The target is a bacterial putative pterin-4-alpha-carbinolamine dehydratase.

Target sequence: MKTTLTGERCVACRKGAPRLTDAEIAGLRHEVPEWEVVQREGMPVLERAFPFPDFAKALHFGQRVGELAEAEGHHPAILTEWGKVTVSWWTHKIHGLHRNDFIMAAKTDAIYKTEAHHSVRKE

Starting minibinder sequence: SSSSRSPFFVREEDGLRHVRLEFLGVTLERVSSADDSSRTSEVVSERGIEFRFRARNGRPSLEVRWLD

In silico complex, binder last:
């Protein structure tokens, strides 16, 4: 099911804006069900690992996510490893999760679906 | 005449490991000891972006974070 989040733009987040509640997070996770909320350095982040056949393809995906981040003005942590990219979204100004993080997660999924389509060819 | 070839390169020569990596228009180049069995990391900051490059057992990793 396509989520409505991919059609949304990130909005400026003010310092002191409220963090999403646990209930709000649970609701938004239904729109990005393959993402998990994990604790990193004492704060919640929205995170997913994406498999690839090698480091070069993983790096290419990471590049696409970085380009998305620059276009939206909202930025992740991107860990590129041999065969895997882990993307973590959070909102630094509030030390936690904002709707923007879920918007970016949905857009990250859309990039991956495009990359998986190109990589679906079987030998 | 830059090509769309992989922006990642590793070569070991004379006990040294040479790594070149390009990401978001930033070129990261490193030379380190090929015998270093400890986890080594290099942190480079450019244009407000922090790059942490690591190689362990011949497998590279790159962590990218934007600095506020």
């Amino acid at each position: 099911m396509k989520t409505t989040l991919t059609g949304e733009r990130c909005v400026a987040c003010r310092k002191g804006a409220p963090r999403l509640t646990d209930a709000e997070i649970a609701g938004l996770r239904h729109e990005v069900p393959e993402w998990e909320v994990v604790q990193r350095e004492g704060m919640p982040v929205l995170e997913r690992a994406f498999p690839f056949p090698d480091f070069a393809k993983a790096l290419h995906f990471g590049q696409r996510v970085g380009e998305l981040a620059e276009a939206e003005g909202h930025h992740p942590a991107i860990l590129t490893e041999w065969g895997k990219v882990t993307v973590s979204w959070w909102t630094h100004k509030i030390h936690g999760l904002h709707r923007n993080d879920f918007i970016m997660a949905a857009k990250t999924d859309a990039i991956y679906k495009t990359e998986a389509h190109h990589s679906v060819r079987k030998e | 005449s830059s090509s769309s070839r992989s922006p990642f390169f590793v070569r070991e020569e004379d006990g040294l490991r040479h790594v070149r990596l390009e990401f978001l228009g930033v070129t990261l180049e490193r030379v380190s000891s090929a015998d270093d069995s400890s986890r080594t990391s290099e942190v480079v900051s450019e244009r407000g972006i922090e790059f942490r490059f690591r190689a362990r057992n011949g497998r590279p990793s790159l962590e990218v974070r934007w600095l506020d």

All structures and binding effects described here are computed, and none has been measured.

## Design 1: W66H

W66H is inferior to the starting template by the score. In the binder's sixth strand, W66 lies against target G66, A69, H75, P76 and I78 and hydrogen bonds to E70. Histidine keeps only H75, and binder P60 also loses target W82. The smaller ring probably cannot span the gap between the target's helix and strand.

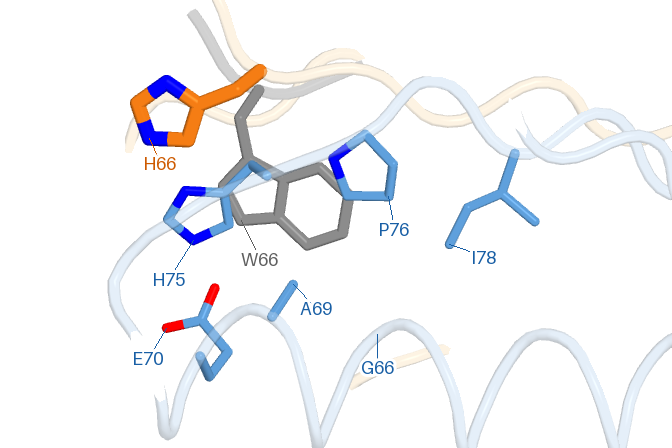
W66H with target G66, A69, E70, H75, P76 and I78, showing the old side chain in gray, the new one in orange and the target in blue. Here and below, any dashes link polar atoms that lie close in one sampled model; the text goes by what most predictions agree on, which may be fewer bonds.

## Design 2: L62R+E63Y

L62R+E63Y gives a large predicted loss. In the template, binder L62 pairs backbone to backbone with target T80, and E63 rests against L79. The variant cannot be placed reliably on the target. The new side chains may disturb this strand pairing, but their effects cannot be separated.

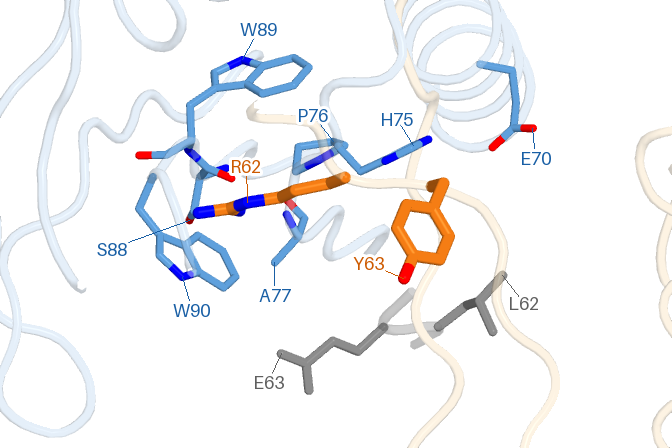
L62R+E63Y overlaid on the template's pose, with target E70, H75, P76, A77, S88, W89 and W90.

## Design 3: E22N+F23N

With E22N+F23N, the modelled interface deteriorates sharply. In the binder's second strand, E22 only grazes target L59, whereas F23 covers L59, G62 and Q63 on the helix. The variant's binding position is uncertain. Trading the aromatic ring for a small polar amide is the likelier cause, although neither edit is tested alone.

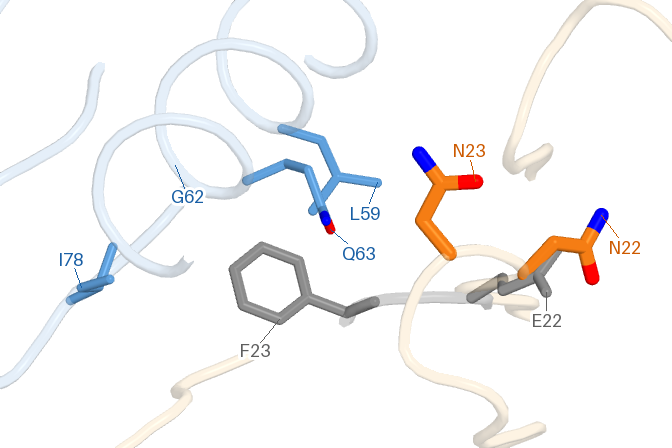
E22N+F23N overlaid on the template's pose, with target L59, G62, Q63 and I78.

## Design 4: S6D+D68N

S6D+D68N is predicted to be harmless, with no real gain, and the template stays. Binder loop position 6 goes from no lasting contact to brushing target A56, while terminal position 68 gives up a faint contact with H92. Both appear peripheral.

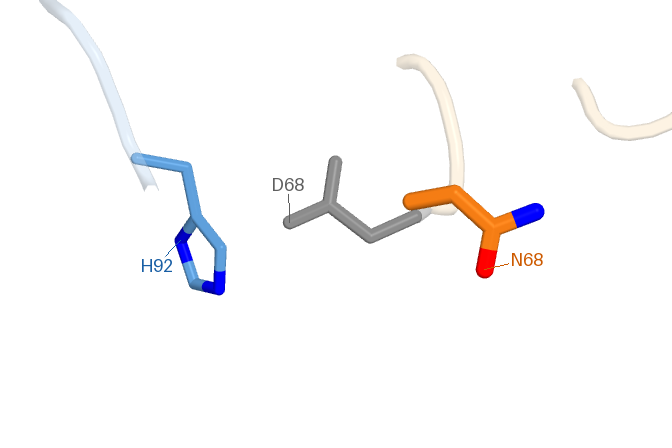
D68N beside target H92.

## Design 5: F23R+P60F

F23R+P60F is expected to hurt badly. Binder R23 still meets target L59 and Q63 but leaves G62. In the sixth strand, F60 keeps proline's contact with target F55 and loses W82, while binder F8 gains L59. Glycine leaves a flat patch on a helix, which plausibly suits a phenyl ring better than a flexible, charged chain, though P60F may share the cost.

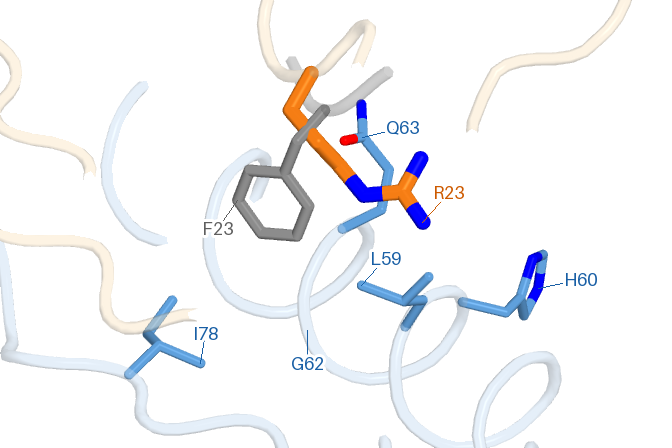
F23R with target L59, H60, G62, Q63 and I78.

## Design 6: R59V+W66Y

R59V+W66Y brings a predicted loss. Binder R59 lies against target W82, which the shorter valine hardly reaches. Y66 preserves the E70 hydrogen bond and contacts with H75 and P76, but loses G66, A69 and I78. Binder R65 also leaves target A77. Reduced nonpolar coverage at either edited position could explain the result.

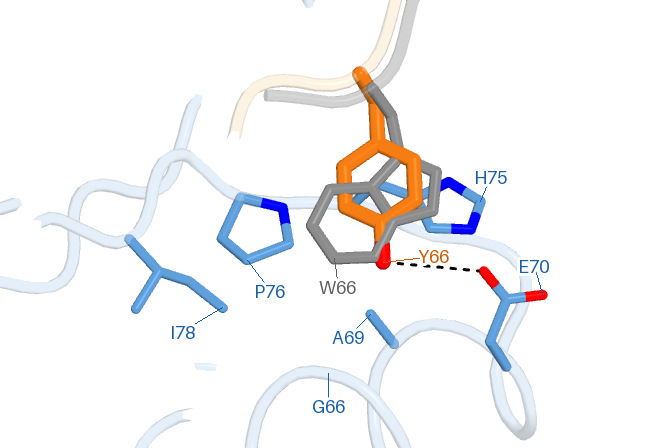
W66Y with target G66, A69, E70, H75, P76 and I78.

## Design 7: V43A+D68E

V43A+D68E leaves the score essentially level and is not retained. Position 43, in the binder's fourth strand, makes no lasting target contact with either side chain. The longer E68 settles against target H92. Binder F8 gains target L59 as F23 loses it, and P60 loses W82, with no evident net effect.

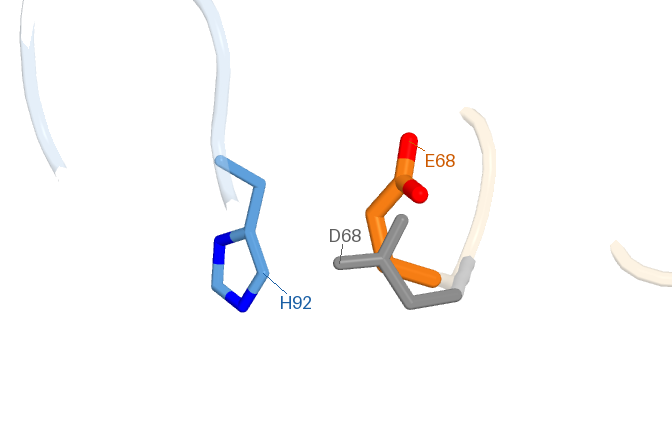
D68E beside target H92.

## Design 8: P60M+D68S

The modelled interface is neither better nor worse with P60M+D68S, so the template stands. Binder M60 keeps target F55 but not W82, S68 drops the slight H92 contact, and F8 gains A56. The contact between position 60 and W82 thus seems dispensable, which points tentatively toward F23R in design 5.

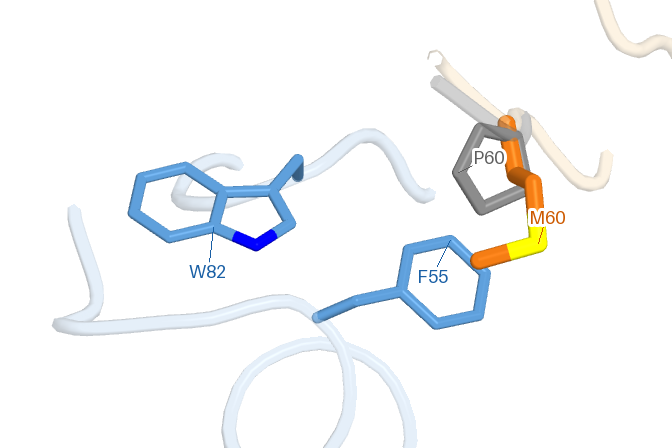
P60M with target F55 and W82.

## Design 9: L24Y

L24Y is predicted to be harmful. Binder L24, in the loop after the second strand, touches target G66 and forms a backbone hydrogen bond to Q63. Tyrosine keeps G66 and reaches E70, hydrogen bonding to it, but the Q63 bond disappears, as does binder R65's contact with target A77. The bulkier ring may shift the loop at a cost the new bond does not repay.

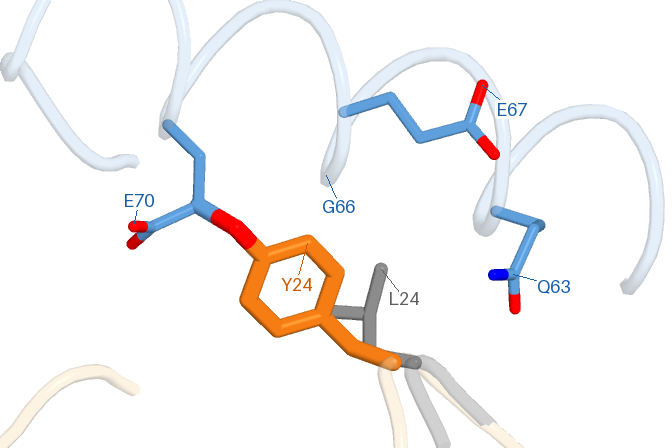
L24Y with target Q63, G66, E67 and E70.

## Design 10: S6D+L21I

S6D+L21I is superior by the score and becomes the template. In the binder's second strand, L21 only skims target L59, whereas I21 sits against both F55 and L59. Isoleucine branches near the backbone, favors strands and seems to fit this hydrophobic patch better. D6 has no lasting target contact and was part of the neutral design 4, so L21I is the likelier contributor, though it is not isolated.

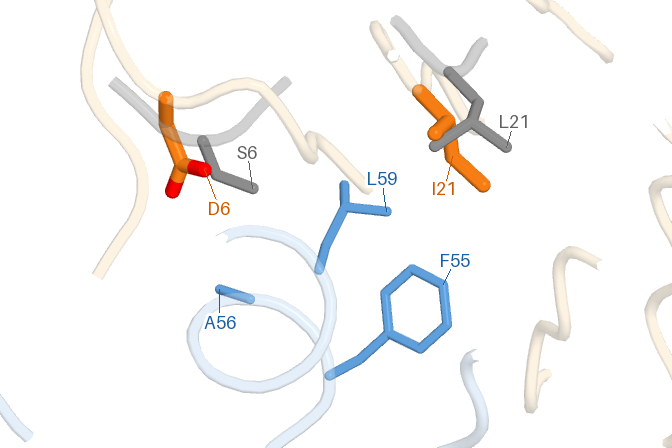
S6D+L21I with target F55, A56 and L59.

## Design 11: S41E

S41E yields a predicted gain and joins S6D+L21I in the template. Neither serine nor glutamate at this position in the binder's fourth strand holds a target contact, and elsewhere binder P7 loses target L59. The contacts do not explain the improvement.

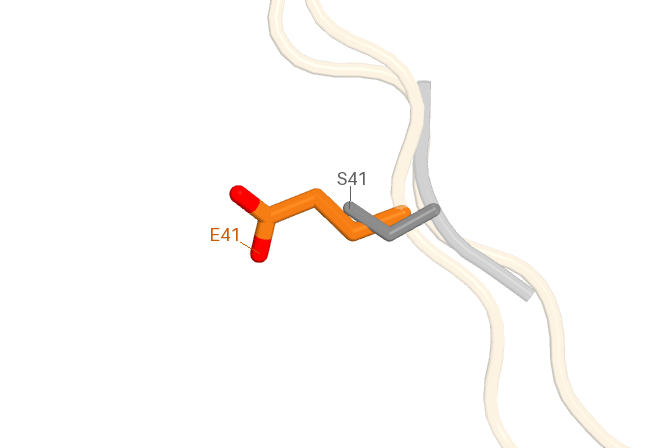
S41E, with no target residue near enough to be drawn.

## Design 12: L24K

L24K makes the modelled interface deteriorate severely. Binder K24 forms a salt bridge with target E70 but abandons G66 and the backbone bond to Q63. Binder F8, F23 and W66 also lose target W82, L59 and A69, respectively. As with tyrosine, reaching E70 coincides with losing Q63, suggesting that the loop's seating on the helix matters more than an added polar interaction.

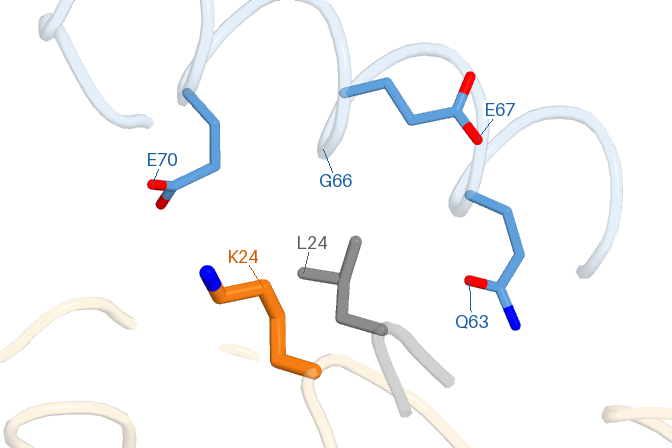
L24K with target Q63, G66, E67 and E70.

## Design 13: S2E+D68N

S2E+D68N is inferior by the score. Binder position 2, in the N-terminal loop, stays off the target, and N68 lies more fully against target H92 than aspartate does. These contacts do not account for the loss. D68N was tolerated in design 4, but with a different partner edit and template, so S2E cannot be singled out.

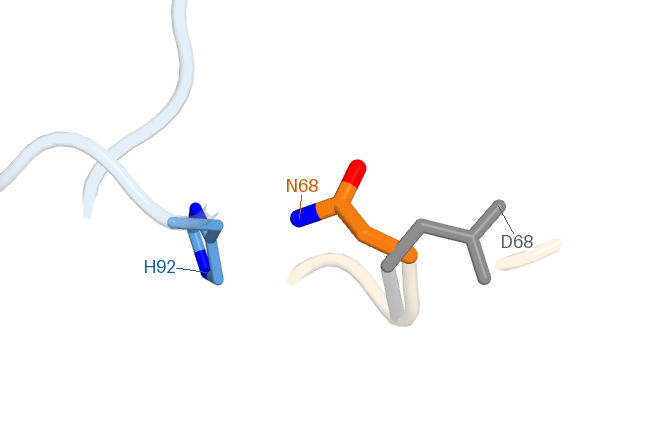
D68N beside target H92.

## Design 14: W66Q+D68E

A large predicted loss follows W66Q+D68E. Binder Q66 touches and hydrogen bonds to target H75, but gives up tryptophan's contacts with G66, A69, P76 and I78 and its bond to E70. E68 grazes H92 much as aspartate does and was tolerated in design 7. The missing indole ring is therefore the probable cause.

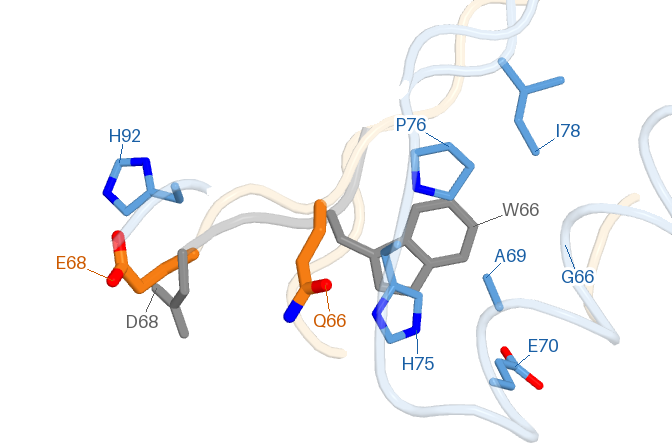
W66Q+D68E with target G66, A69, E70, H75, P76, I78 and H92.

## Design 15: L62F+E63Y

L62F+E63Y is predicted to be very harmful. Binder F62 keeps the backbone bond to target T80 and adds L59, Y63 reaches A77 as well as L79, and D68 gains a hydrogen bond to H92. However, binder F8, S61 and W66 lose target W82, E81 and A69, respectively. The added bulk may unsettle the fit along the strand. E63Y also occurs in design 2, but both designs replace L62, so the responsible edit is unresolved.

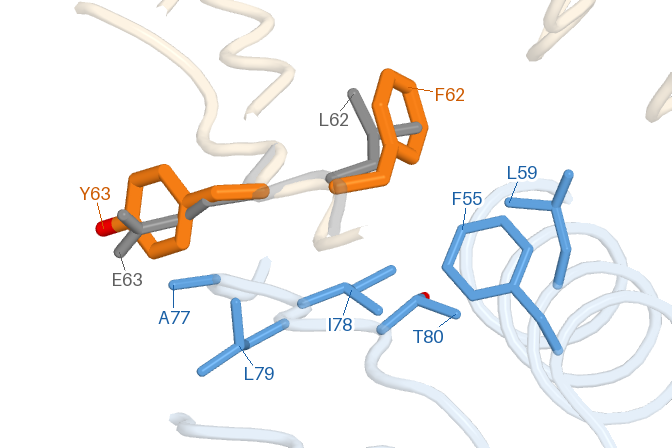
L62F+E63Y with target F55, L59, A77, I78, L79 and T80.

## Design 16: F23N+W66Q

F23N+W66Q is expected to hurt greatly. Binder N23 only brushes target L59, G62 and Q63, and Q66 again retains just H75. Binder L24 loses its backbone bond to Q63, and F8 and P60 both leave target W82. Replacing both aromatic rings with amides appears to loosen the whole interface.

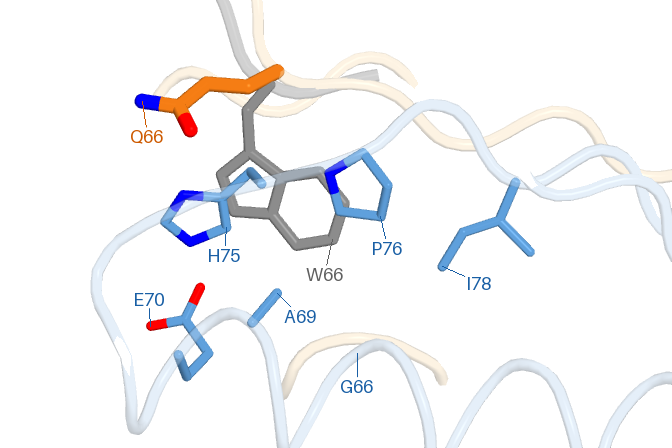
W66Q with target G66, A69, E70, H75, P76 and I78.

## Design 17: R65K

R65K makes no appreciable predicted difference and is not carried forward. In the binder's sixth strand, lysine rests against target A77 just as arginine does. Either long, positively charged side chain seems adequate.

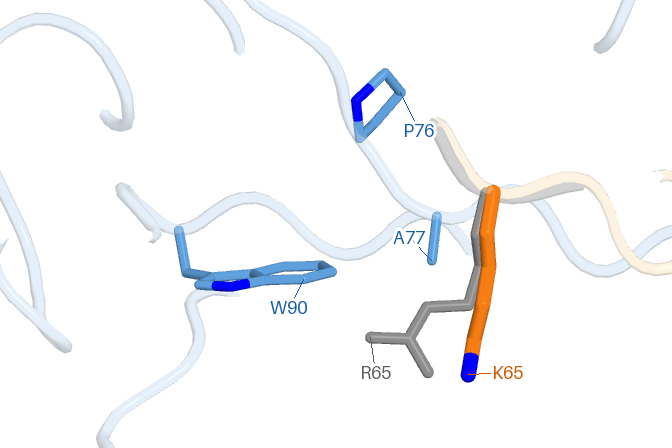
R65K with target P76, A77 and W90.

## What the predictions favor

The best design is design 11, carrying S6D+L21I+S41E. It is far superior to the start by the score, and its interface is modelled with confidence.

Final sequence: SSSSRDPFFVREEDGLRHVRIEFLGVTLERVSSADDSSRTEEVVSERGIEFRFRARNGRPSLEVRWLD

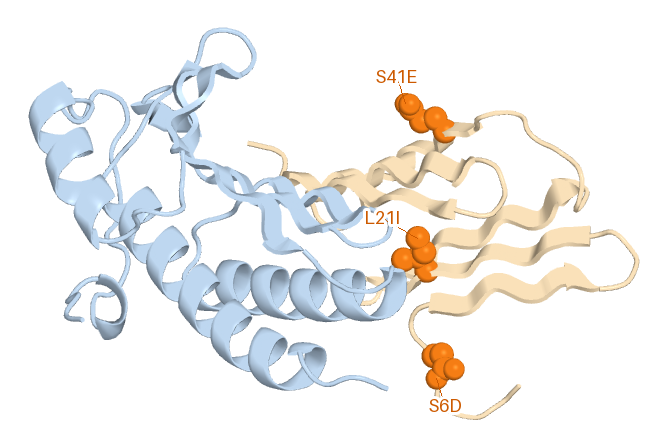
The final complex, with the target in pale blue, the binder in pale orange and side chains that differ from the start as orange spheres.

The predictions favor a binder that pairs with the target's strand while covering the adjacent helix with nonpolar side chains. Binder L62 and V64 supply the backbone bonds to target T80 and I78. Tryptophan is preferred at binder position 66, where it spans helix and strand and hydrogen bonds to E70. Every design with a smaller residue there is predicted to be worse.

Along the helix, the models favor phenylalanine at binder position 23 over target L59, G62 and Q63, and leucine at 24, which preserves the backbone bond to Q63. Binder F8, I21 and P60 gather around target F55, with F8, R59 and P60 also meeting W82. Isoleucine at 21 belongs to one predicted gain, and glutamate at 41 gives another for reasons the contacts do not reveal.

Methionine at 60, lysine at 65 and several polar residues at 68 appear tolerable. The predictions argue against polar replacements for F23 or W66, enlarging positions 62 and 63 together, and reaching for target E70 from position 24 at the expense of the loop's hold on the helix.